# Shaping an antibody against a Bradyrhizobium DNA-binding protein

The binder, an antibody Fv, covers a pair of strands and the neighbouring loops and helices on a DNA-binding protein from Bradyrhizobium. All structures and outcomes here are computed, with no experimental confirmation.

Target: MATEQAPANYLPRKKAGAYIGERVRGRPYSEITLIGWERDGRGPPVTRIGRDVVYFIPSIEKWMRDQEQSVPGRRQSASAA

Starting design: VH: QVQLVQSGAEVKKPGSSVKVSCKASGGSVRNLRISWVRQAPGQGLEWMGWIIPIFGLTNYAQKFQGRVIITADESSNTAYMELNSLKSEDTAVYYCAKEPVTITTVIEPPPELDEEIWGQGTMVTVSS VL: DIVLTQTPLSLPVSLGDQASISCRSSQSQDDDDEVISSHWYLQKPGQSPKLLIYKISNRASGVPDRFSGSGSGTDFTLKISRVEAEDLGVYFCSQDYLLVQETFGAGTKLELK

Predicted starting complex, target first:
């Protein structure tokens, strides 16, 4: 019997949207919103494993902290991952 | 294109250990997920676990938890699977296989399809 | 745990026949809360398995058009429109429950009558 461990700190895109939205505004962000952020270079880092996409929760949390501390306007850097 | 070359066949006694190597070329092992799958003679495929070296992350099938150790060495560009406390039912061909792992903040066009690449297999025979 | 039930286990054919292989999973691949991918592999005698179809219906690079995959929910199917000699071997279905586990069906041996 294999151990049933959820992926440690990774979320698929839909769950990442819920994770962020519930913490930022009290309701989920859609997958389309996260795809838009990724297209525009302004979302949390995305991990691709082969043909699958996931988000690493510590990276999401760092990204959210960086957004709170930014001067009004867009965060300039995502290099500290 | 990454290629995977595995170490040669081994004959082991029950109770001993085996460490099979899987050397990558044409790309860094750090940026791969390396999975280990075995196949007993005349049987199907059985997943053992994987490693994602860039995150230092491993995962093992419950059947092998406590007996298997999967590692990667970036300096030699090689992944390893060590199976301890060998039994006769561990006689099998052991394969490594890879998928790329990337981290980005933007949508990239998908690369040309990277096929999942398998090593050639390593026969491990466990007998008295 | 995901259990894959593959049928048939042996499929004798003549060259030029159509062939169909089925796989049933204990876990639906349509669950919105899970990332589960369904694949097909071919293992020719003396060789490593090779990815044939990924994510139900996508042919891997270099795989001829005579191979097709389909499915939804708990079931997925591989079809070969006209079997050629190079298609003989053992076909495995698989599911990759992302970052949790990988699993394989028992295999279907495609062989000449």

H: and L: mark the binder's heavy and light chains, each numbered sequentially; residues without a prefix are the target's. Initially, CDR-H3 forms backbone hydrogen bonds with Val46, Arg48 and Gly50, while the light chain reaches Tyr10, Lys14 and Asp52. Each variant is built on, and compared with, the best design so far.

## H:L57F and L:L98W

Is this pair predicted to help, hurt or be neutral?

Result: It hurts badly, leaving no reliable model of the complex. H:Leu57 in CDR-H2 only grazed Tyr10, while L:Leu98 in CDR-L3 rested against Asp52 and Val54. Either aromatic replacement may be too bulky.

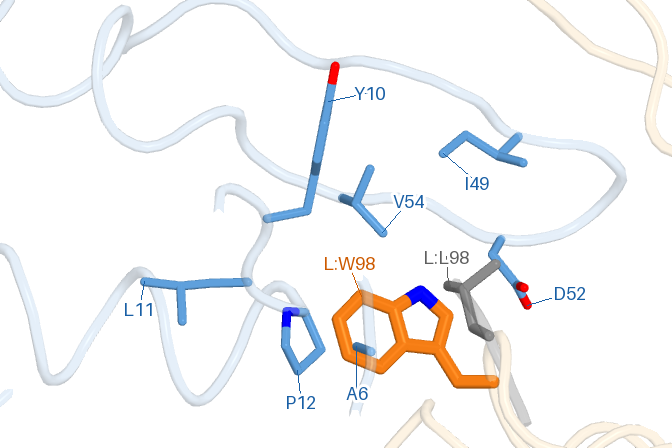
L:L98W near Asp52 and Val54, with the old side chain gray, the new one orange and target residues blue. Here and below, any dashes link polar atoms that lie close in one sampled model; the text follows the consensus of the predictions, so the two can differ.

## H:R33F and H:V101W

Do these changes make a better binder in the model?

Result: No, a far worse one, with no dependable placement. H:Arg33 in CDR-H1 and H:Val101 in CDR-H3 both leaned on Ile49. Two large rings may crowd that one side chain.

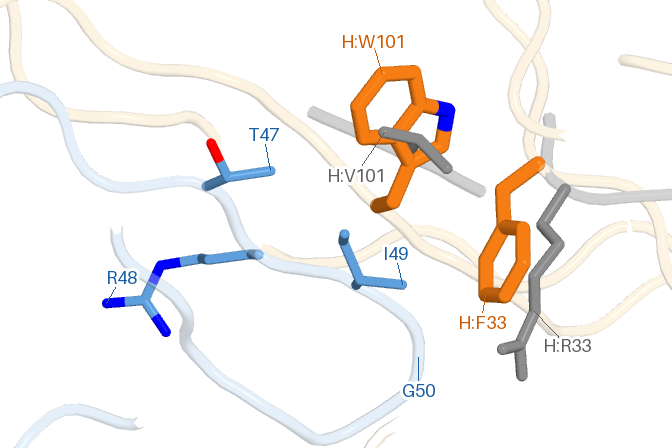
H:R33F and H:V101W near Arg48, Ile49 and Gly50.

## H:F55V, H:E99K and H:T102D

Does this trio improve predicted recognition of the target?

Result: No, recognition worsens sharply, and the binding position becomes uncertain. H:Phe55 covered Tyr10 and Thr47, H:Glu99 touched Gly50, and H:Thr102 bonded to Arg48 backbone to backbone. Valine offers less surface, and the two charge changes could unsettle CDR-H3.

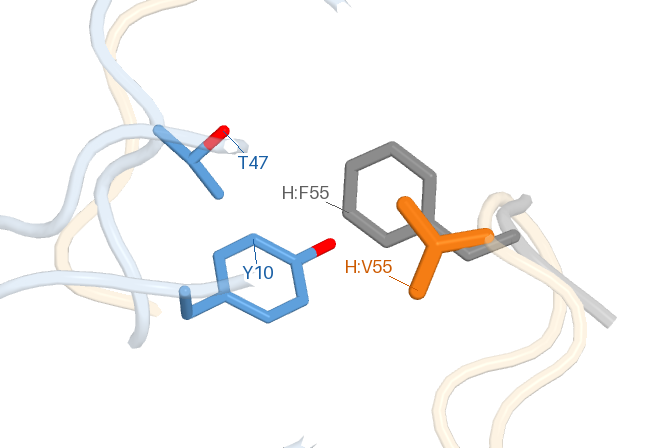
H:F55V near Tyr10 and Thr47, overlaid on the earlier pose.

## H:L113G, L:D33Y, L:L99Q and L:Q101N

Would this variant be expected to lose grip?

Result: Yes, its grip would loosen greatly, and no credible complex emerges. L:Leu99 nestled among Pro7, Tyr10, Ile49 and Val54, a largely nonpolar patch that may suit glutamine poorly. L:Asp33 touched and hydrogen-bonded to Lys15, so replacing it could also cost. H:Leu113 only brushed Arg51, and L:Gln101 had no lasting contact.

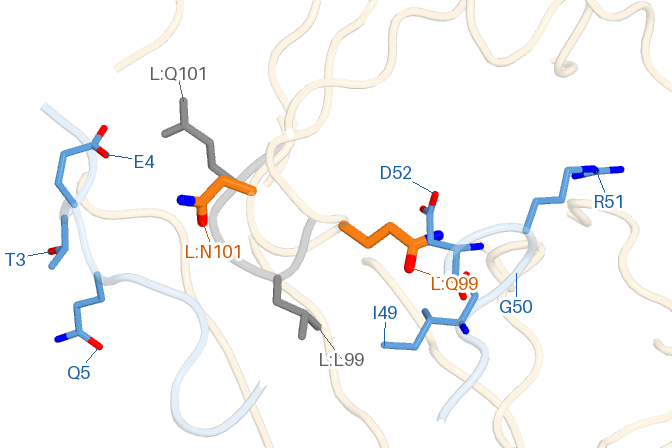
L:L99Q and L:Q101N near Ile49 and Asp52, overlaid on the earlier pose.

## H:R33Y and H:V106Y

Would these tyrosines make the binder better?

Result: Probably not; predicted binding looks about unchanged, so neither is kept. H:Tyr33 meets Ile49 as arginine did, showing that a ring can fit here. H:Tyr106 lies against Gly41, which valine only skimmed. H:Leu113 gains contact with Arg51 while H:Ile107 loses Ile35, perhaps an even trade.

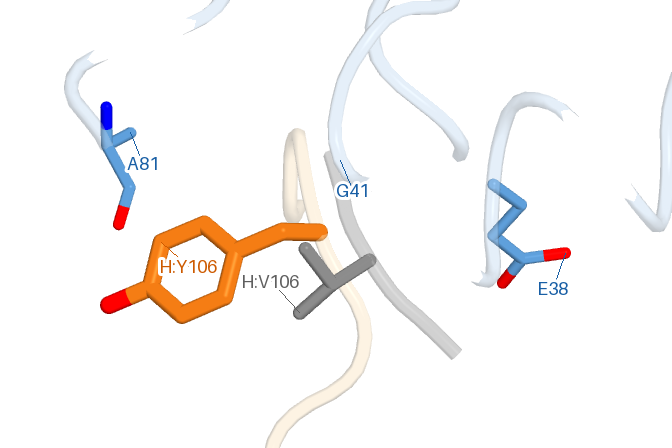
H:V106Y near Glu38 and Gly41.

## H:I52T and H:I107T

Do these changes do anything to predicted binding?

Result: Yes, they weaken it greatly, and the model cannot settle on a complex. H:Ile52 lightly touched Ile49, while H:Ile107 lay against Ile35 and the helix residues Glu38 and Arg39. Smaller, more polar threonines may provide too little nonpolar surface.

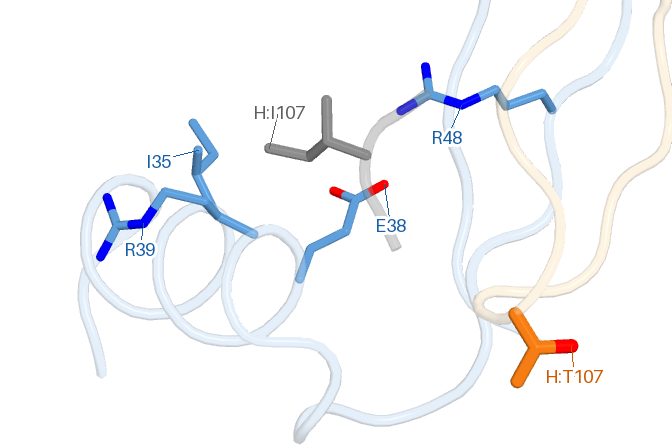
H:I107T near Ile35, Glu38 and Arg39, overlaid on the earlier pose.

## H:L57Y, H:P100A, H:V101I and L:L99E

How does the model rate this set: helpful, harmful or neutral?

Result: Very harmful, with no trustworthy placement. The original heavy-chain residues touched Tyr10 (faintly), Gly50 and Ile49, respectively. L:Glu99 would bring negative charge into leucine's nonpolar patch, close to Asp52. Repulsion is plausible, but any of the changes could be responsible.

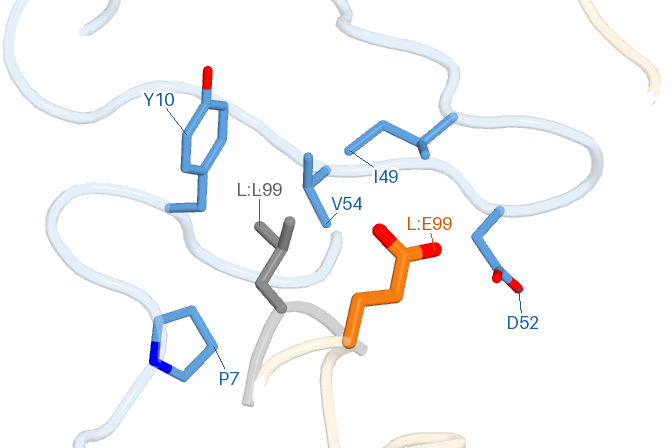
L:L99E near Tyr10, Ile49 and Asp52, overlaid on the earlier pose.

## H:P100D, H:T102I and H:D114V

Do these CDR-H3 changes yield a better predicted binder?

Result: No, it is much the same, and they are set aside. H:Asp100 and H:Ile102 retain the bonds to Gly50 and Arg48, which use the backbone and so can survive a side-chain swap. H:Val114 rests against Arg51 in place of a hydrogen bond. The binder shifts, gaining contacts with Phe56 and an H:Glu99 salt bridge to Arg51, but giving up contacts with Pro7, Tyr10 and Ile35.

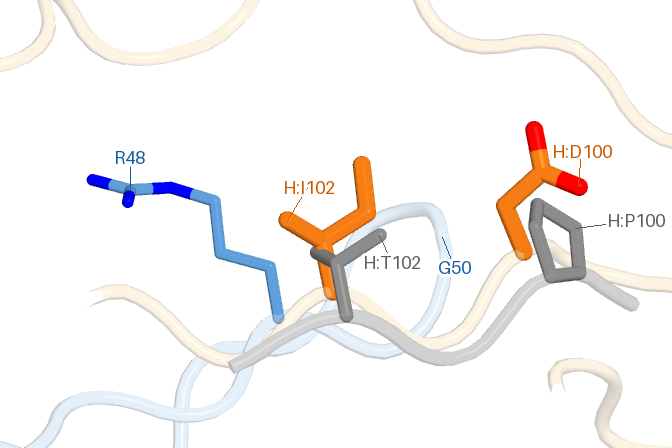
H:P100D and H:T102I near Arg48 and Gly50.

## H:E99S and H:D114P

Does this pair confer better recognition in the prediction?

Result: No, recognition is far worse, and the complex is left uncertain. H:Glu99 touched Gly50, and H:Asp114 hydrogen-bonded to Arg51. Valine at H:114 was tolerated in the previous variant, so proline's rigid backbone or the shortened H:99 side chain seems likelier to blame than losing aspartate.

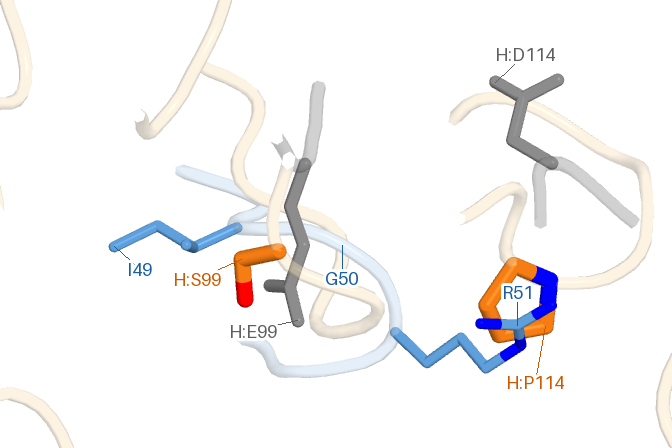
H:E99S and H:D114P near Gly50 and Arg51, overlaid on the earlier pose.

## H:I52F and L:D32P

If made, would this variant be predicted to lose grip?

Result: Yes, by a wide margin, with no convincing binding position. Proline cannot form the salt bridge between L:Asp32 and Lys14, and may distort CDR-L1. Phenylalanine adds bulk where H:Ile52 just reached Ile49. Their effects cannot be separated.

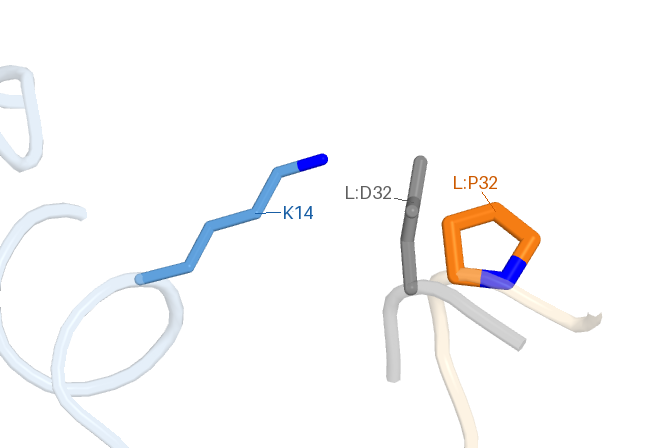
L:D32P near Lys14, overlaid on the earlier pose.

## H:P100D, H:I107L and L:Q101R

Would these changes improve the binder?

Result: Probably, yes; predicted binding is stronger, and all three are carried forward. H:Asp100 keeps the backbone bond to Gly50. H:Leu107 only skims Glu38 through Gly41, and L:Arg101, like glutamine, has no stable partner. As the binder shifts, L:Lys55 bonds to the Arg51 backbone and L:Leu98 reaches Pro12, while L:Leu99 leaves Pro7. The benefit may come from this repositioning, since the changed residues gain little directly.

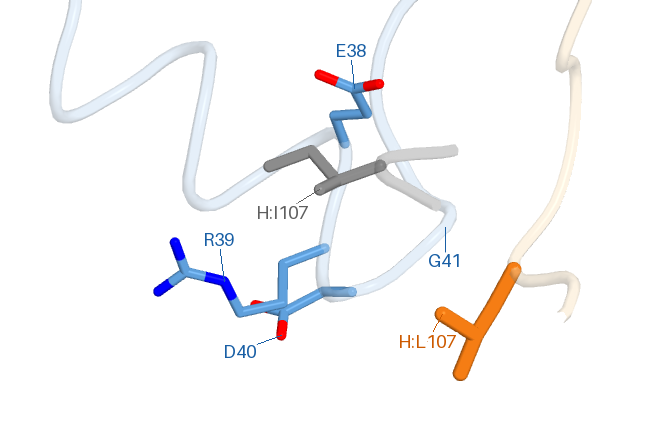
H:I107L near Glu38, Arg39 and Gly41, with the old binder overlaid on the new pose.

## H:L57Q, L:D32Q and L:Y54T

Does this trio affect computed binding at all?

Result: Yes, it weakens it, and is dropped. L:Gln32 merely brushes Lys14, where aspartate formed a salt bridge. In the framework, L:Thr54 still touches Arg51 but lacks tyrosine's hydrogen bond. The L:Lys55 bond to Arg51 and the H:Glu99 contact with Gly50 also disappear. H:Gln57 gains only a faint touch on Ala8, apparently too little to compensate.

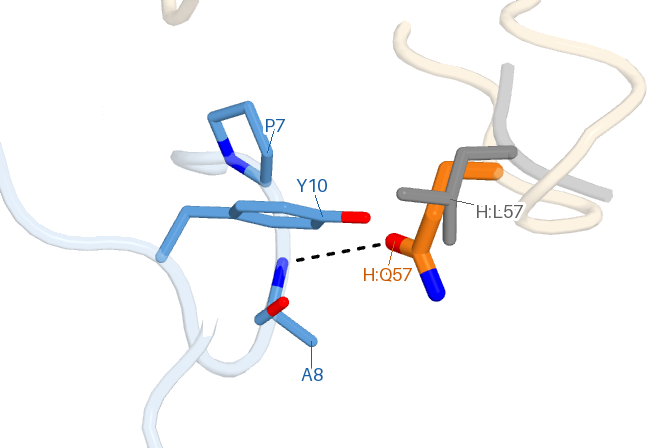
H:L57Q near Pro7, Ala8 and Tyr10.

## H:F55L, H:L57M, H:T102I and H:L113G

Should this set help, hurt or be neutral, according to the model?

Result: It helps, and becomes the best design so far. H:Leu55 trades Thr47 for Phe56, and H:Met57 joins it there, where leucine had no consistent contact. Flexible nonpolar side chains plausibly suit that aromatic ring. H:Ile102 preserves the backbone bond to Arg48, and neighbouring H:Ile103 gains Thr47. H:113 stays clear of the target. No single change can take the credit.

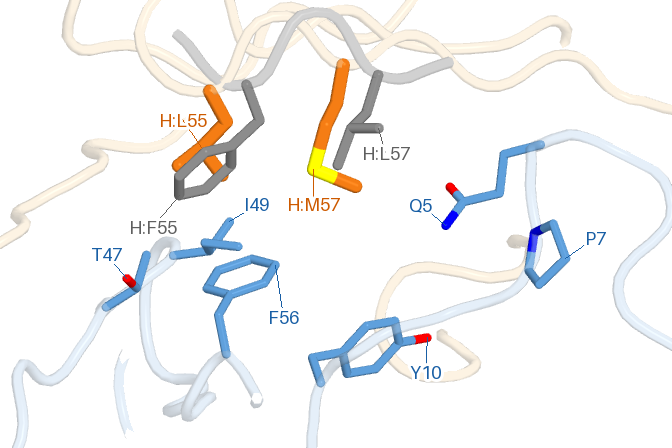
H:F55L and H:L57M near Thr47 and Phe56.

## H:N59H, H:V101F, H:I103L and L:V100S

Do these changes make a better binder, as modelled?

Result: No, a far worse one. H:Phe101 reaches Thr47 as well as Ile49, but H:Leu103 holds Thr47 only loosely. H:His59 grazes Glu4 instead of Gln5, and L:Ser100 loses valine's light touch on Tyr10. The binder shifts, breaking both CDR-H2 contacts with Phe56 and the L:Lys55 bond to Arg51. Salt bridges gained from H:Asp100 to Arg48 and L:Asp32 to Lys14 apparently cannot offset these losses.

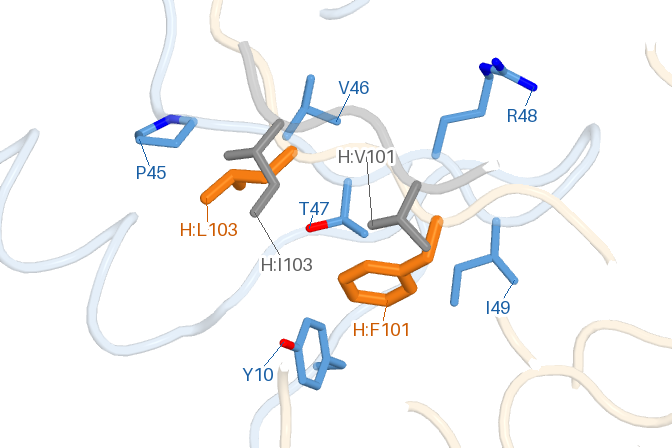
H:V101F and H:I103L near Thr47 and Ile49.

## L:L99K and L:V100R

Does this CDR-L3 pair improve predicted recognition?

Result: Yes, recognition improves, and both are kept. L:Lys99 gives up Tyr10 but still lies along Ile49, and forms a salt bridge with Asp52. Its hydrocarbon stem and positive tip may suit this spot better than the glutamine or glutamate tried earlier. L:Arg100 rests on Tyr10, which valine only grazed, and hydrogen-bonds to its backbone. L:Leu98 loses contact with Asp52.

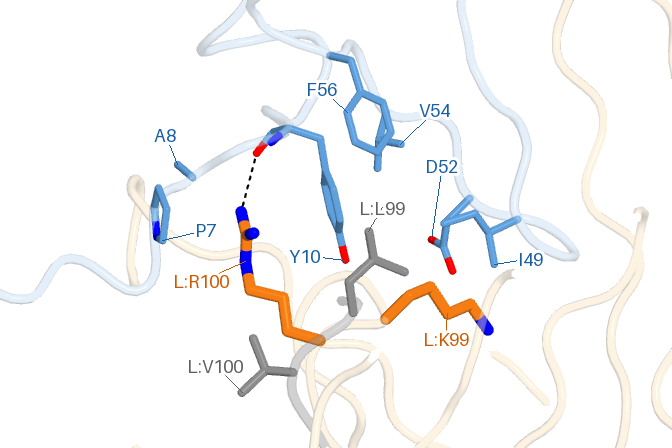
L:L99K and L:V100R near Tyr10, Ile49 and Asp52.

## The final design

That last variant is the best overall, predicted to bind far better than the start, with a confidently modelled interface. It carries H:F55L, H:L57M, H:P100D, H:T102I, H:I107L, H:L113G, L:L99K, L:V100R and L:Q101R.

Final design: VH: QVQLVQSGAEVKKPGSSVKVSCKASGGSVRNLRISWVRQAPGQGLEWMGWIIPILGMTNYAQKFQGRVIITADESSNTAYMELNSLKSEDTAVYYCAKEDVIITTVLEPPPEGDEEIWGQGTMVTVSS VL: DIVLTQTPLSLPVSLGDQASISCRSSQSQDDDDEVISSHWYLQKPGQSPKLLIYKISNRASGVPDRFSGSGSGTDFTLKISRVEAEDLGVYFCSQDYLKRRETFGAGTKLELK

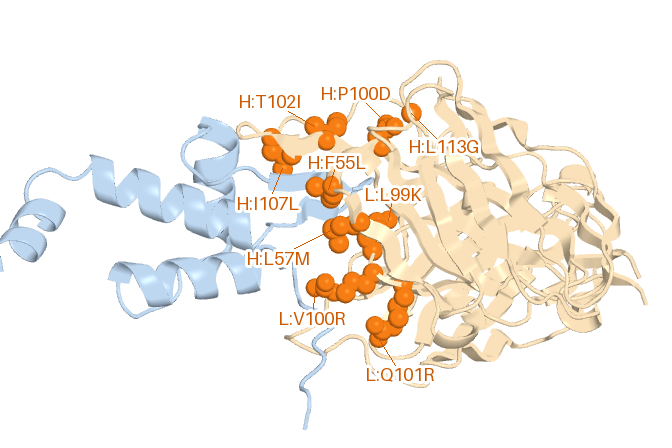
The final complex, with the target pale blue, the binder pale orange and changed side chains as orange spheres.

## What this target wants

The predictions favor a CDR-H3 whose backbone bonds to Gly50, Arg48 and Val46 through H:100, H:102 and H:104, with side chains free to vary somewhat at the first two. Around it, they favor compact valine at H:101 against Ile49, leucine at H:107 against Glu38 and Arg48, and flexible nonpolar residues at H:55 and H:57 against Phe56.

On the light chain, they favor tyrosine at L:54 and lysine at L:55 beside Arg51, leucine at L:98 among Tyr10, Pro12 and Val54, and long, positive side chains at L:99 and L:100 for Asp52 and Tyr10.

They disfavor variants with large rings at H:57, H:101 or L:98, proline at H:114 or L:32, or glutamine or glutamate at L:99. Because every change came with others, these preferences remain inferences from combinations.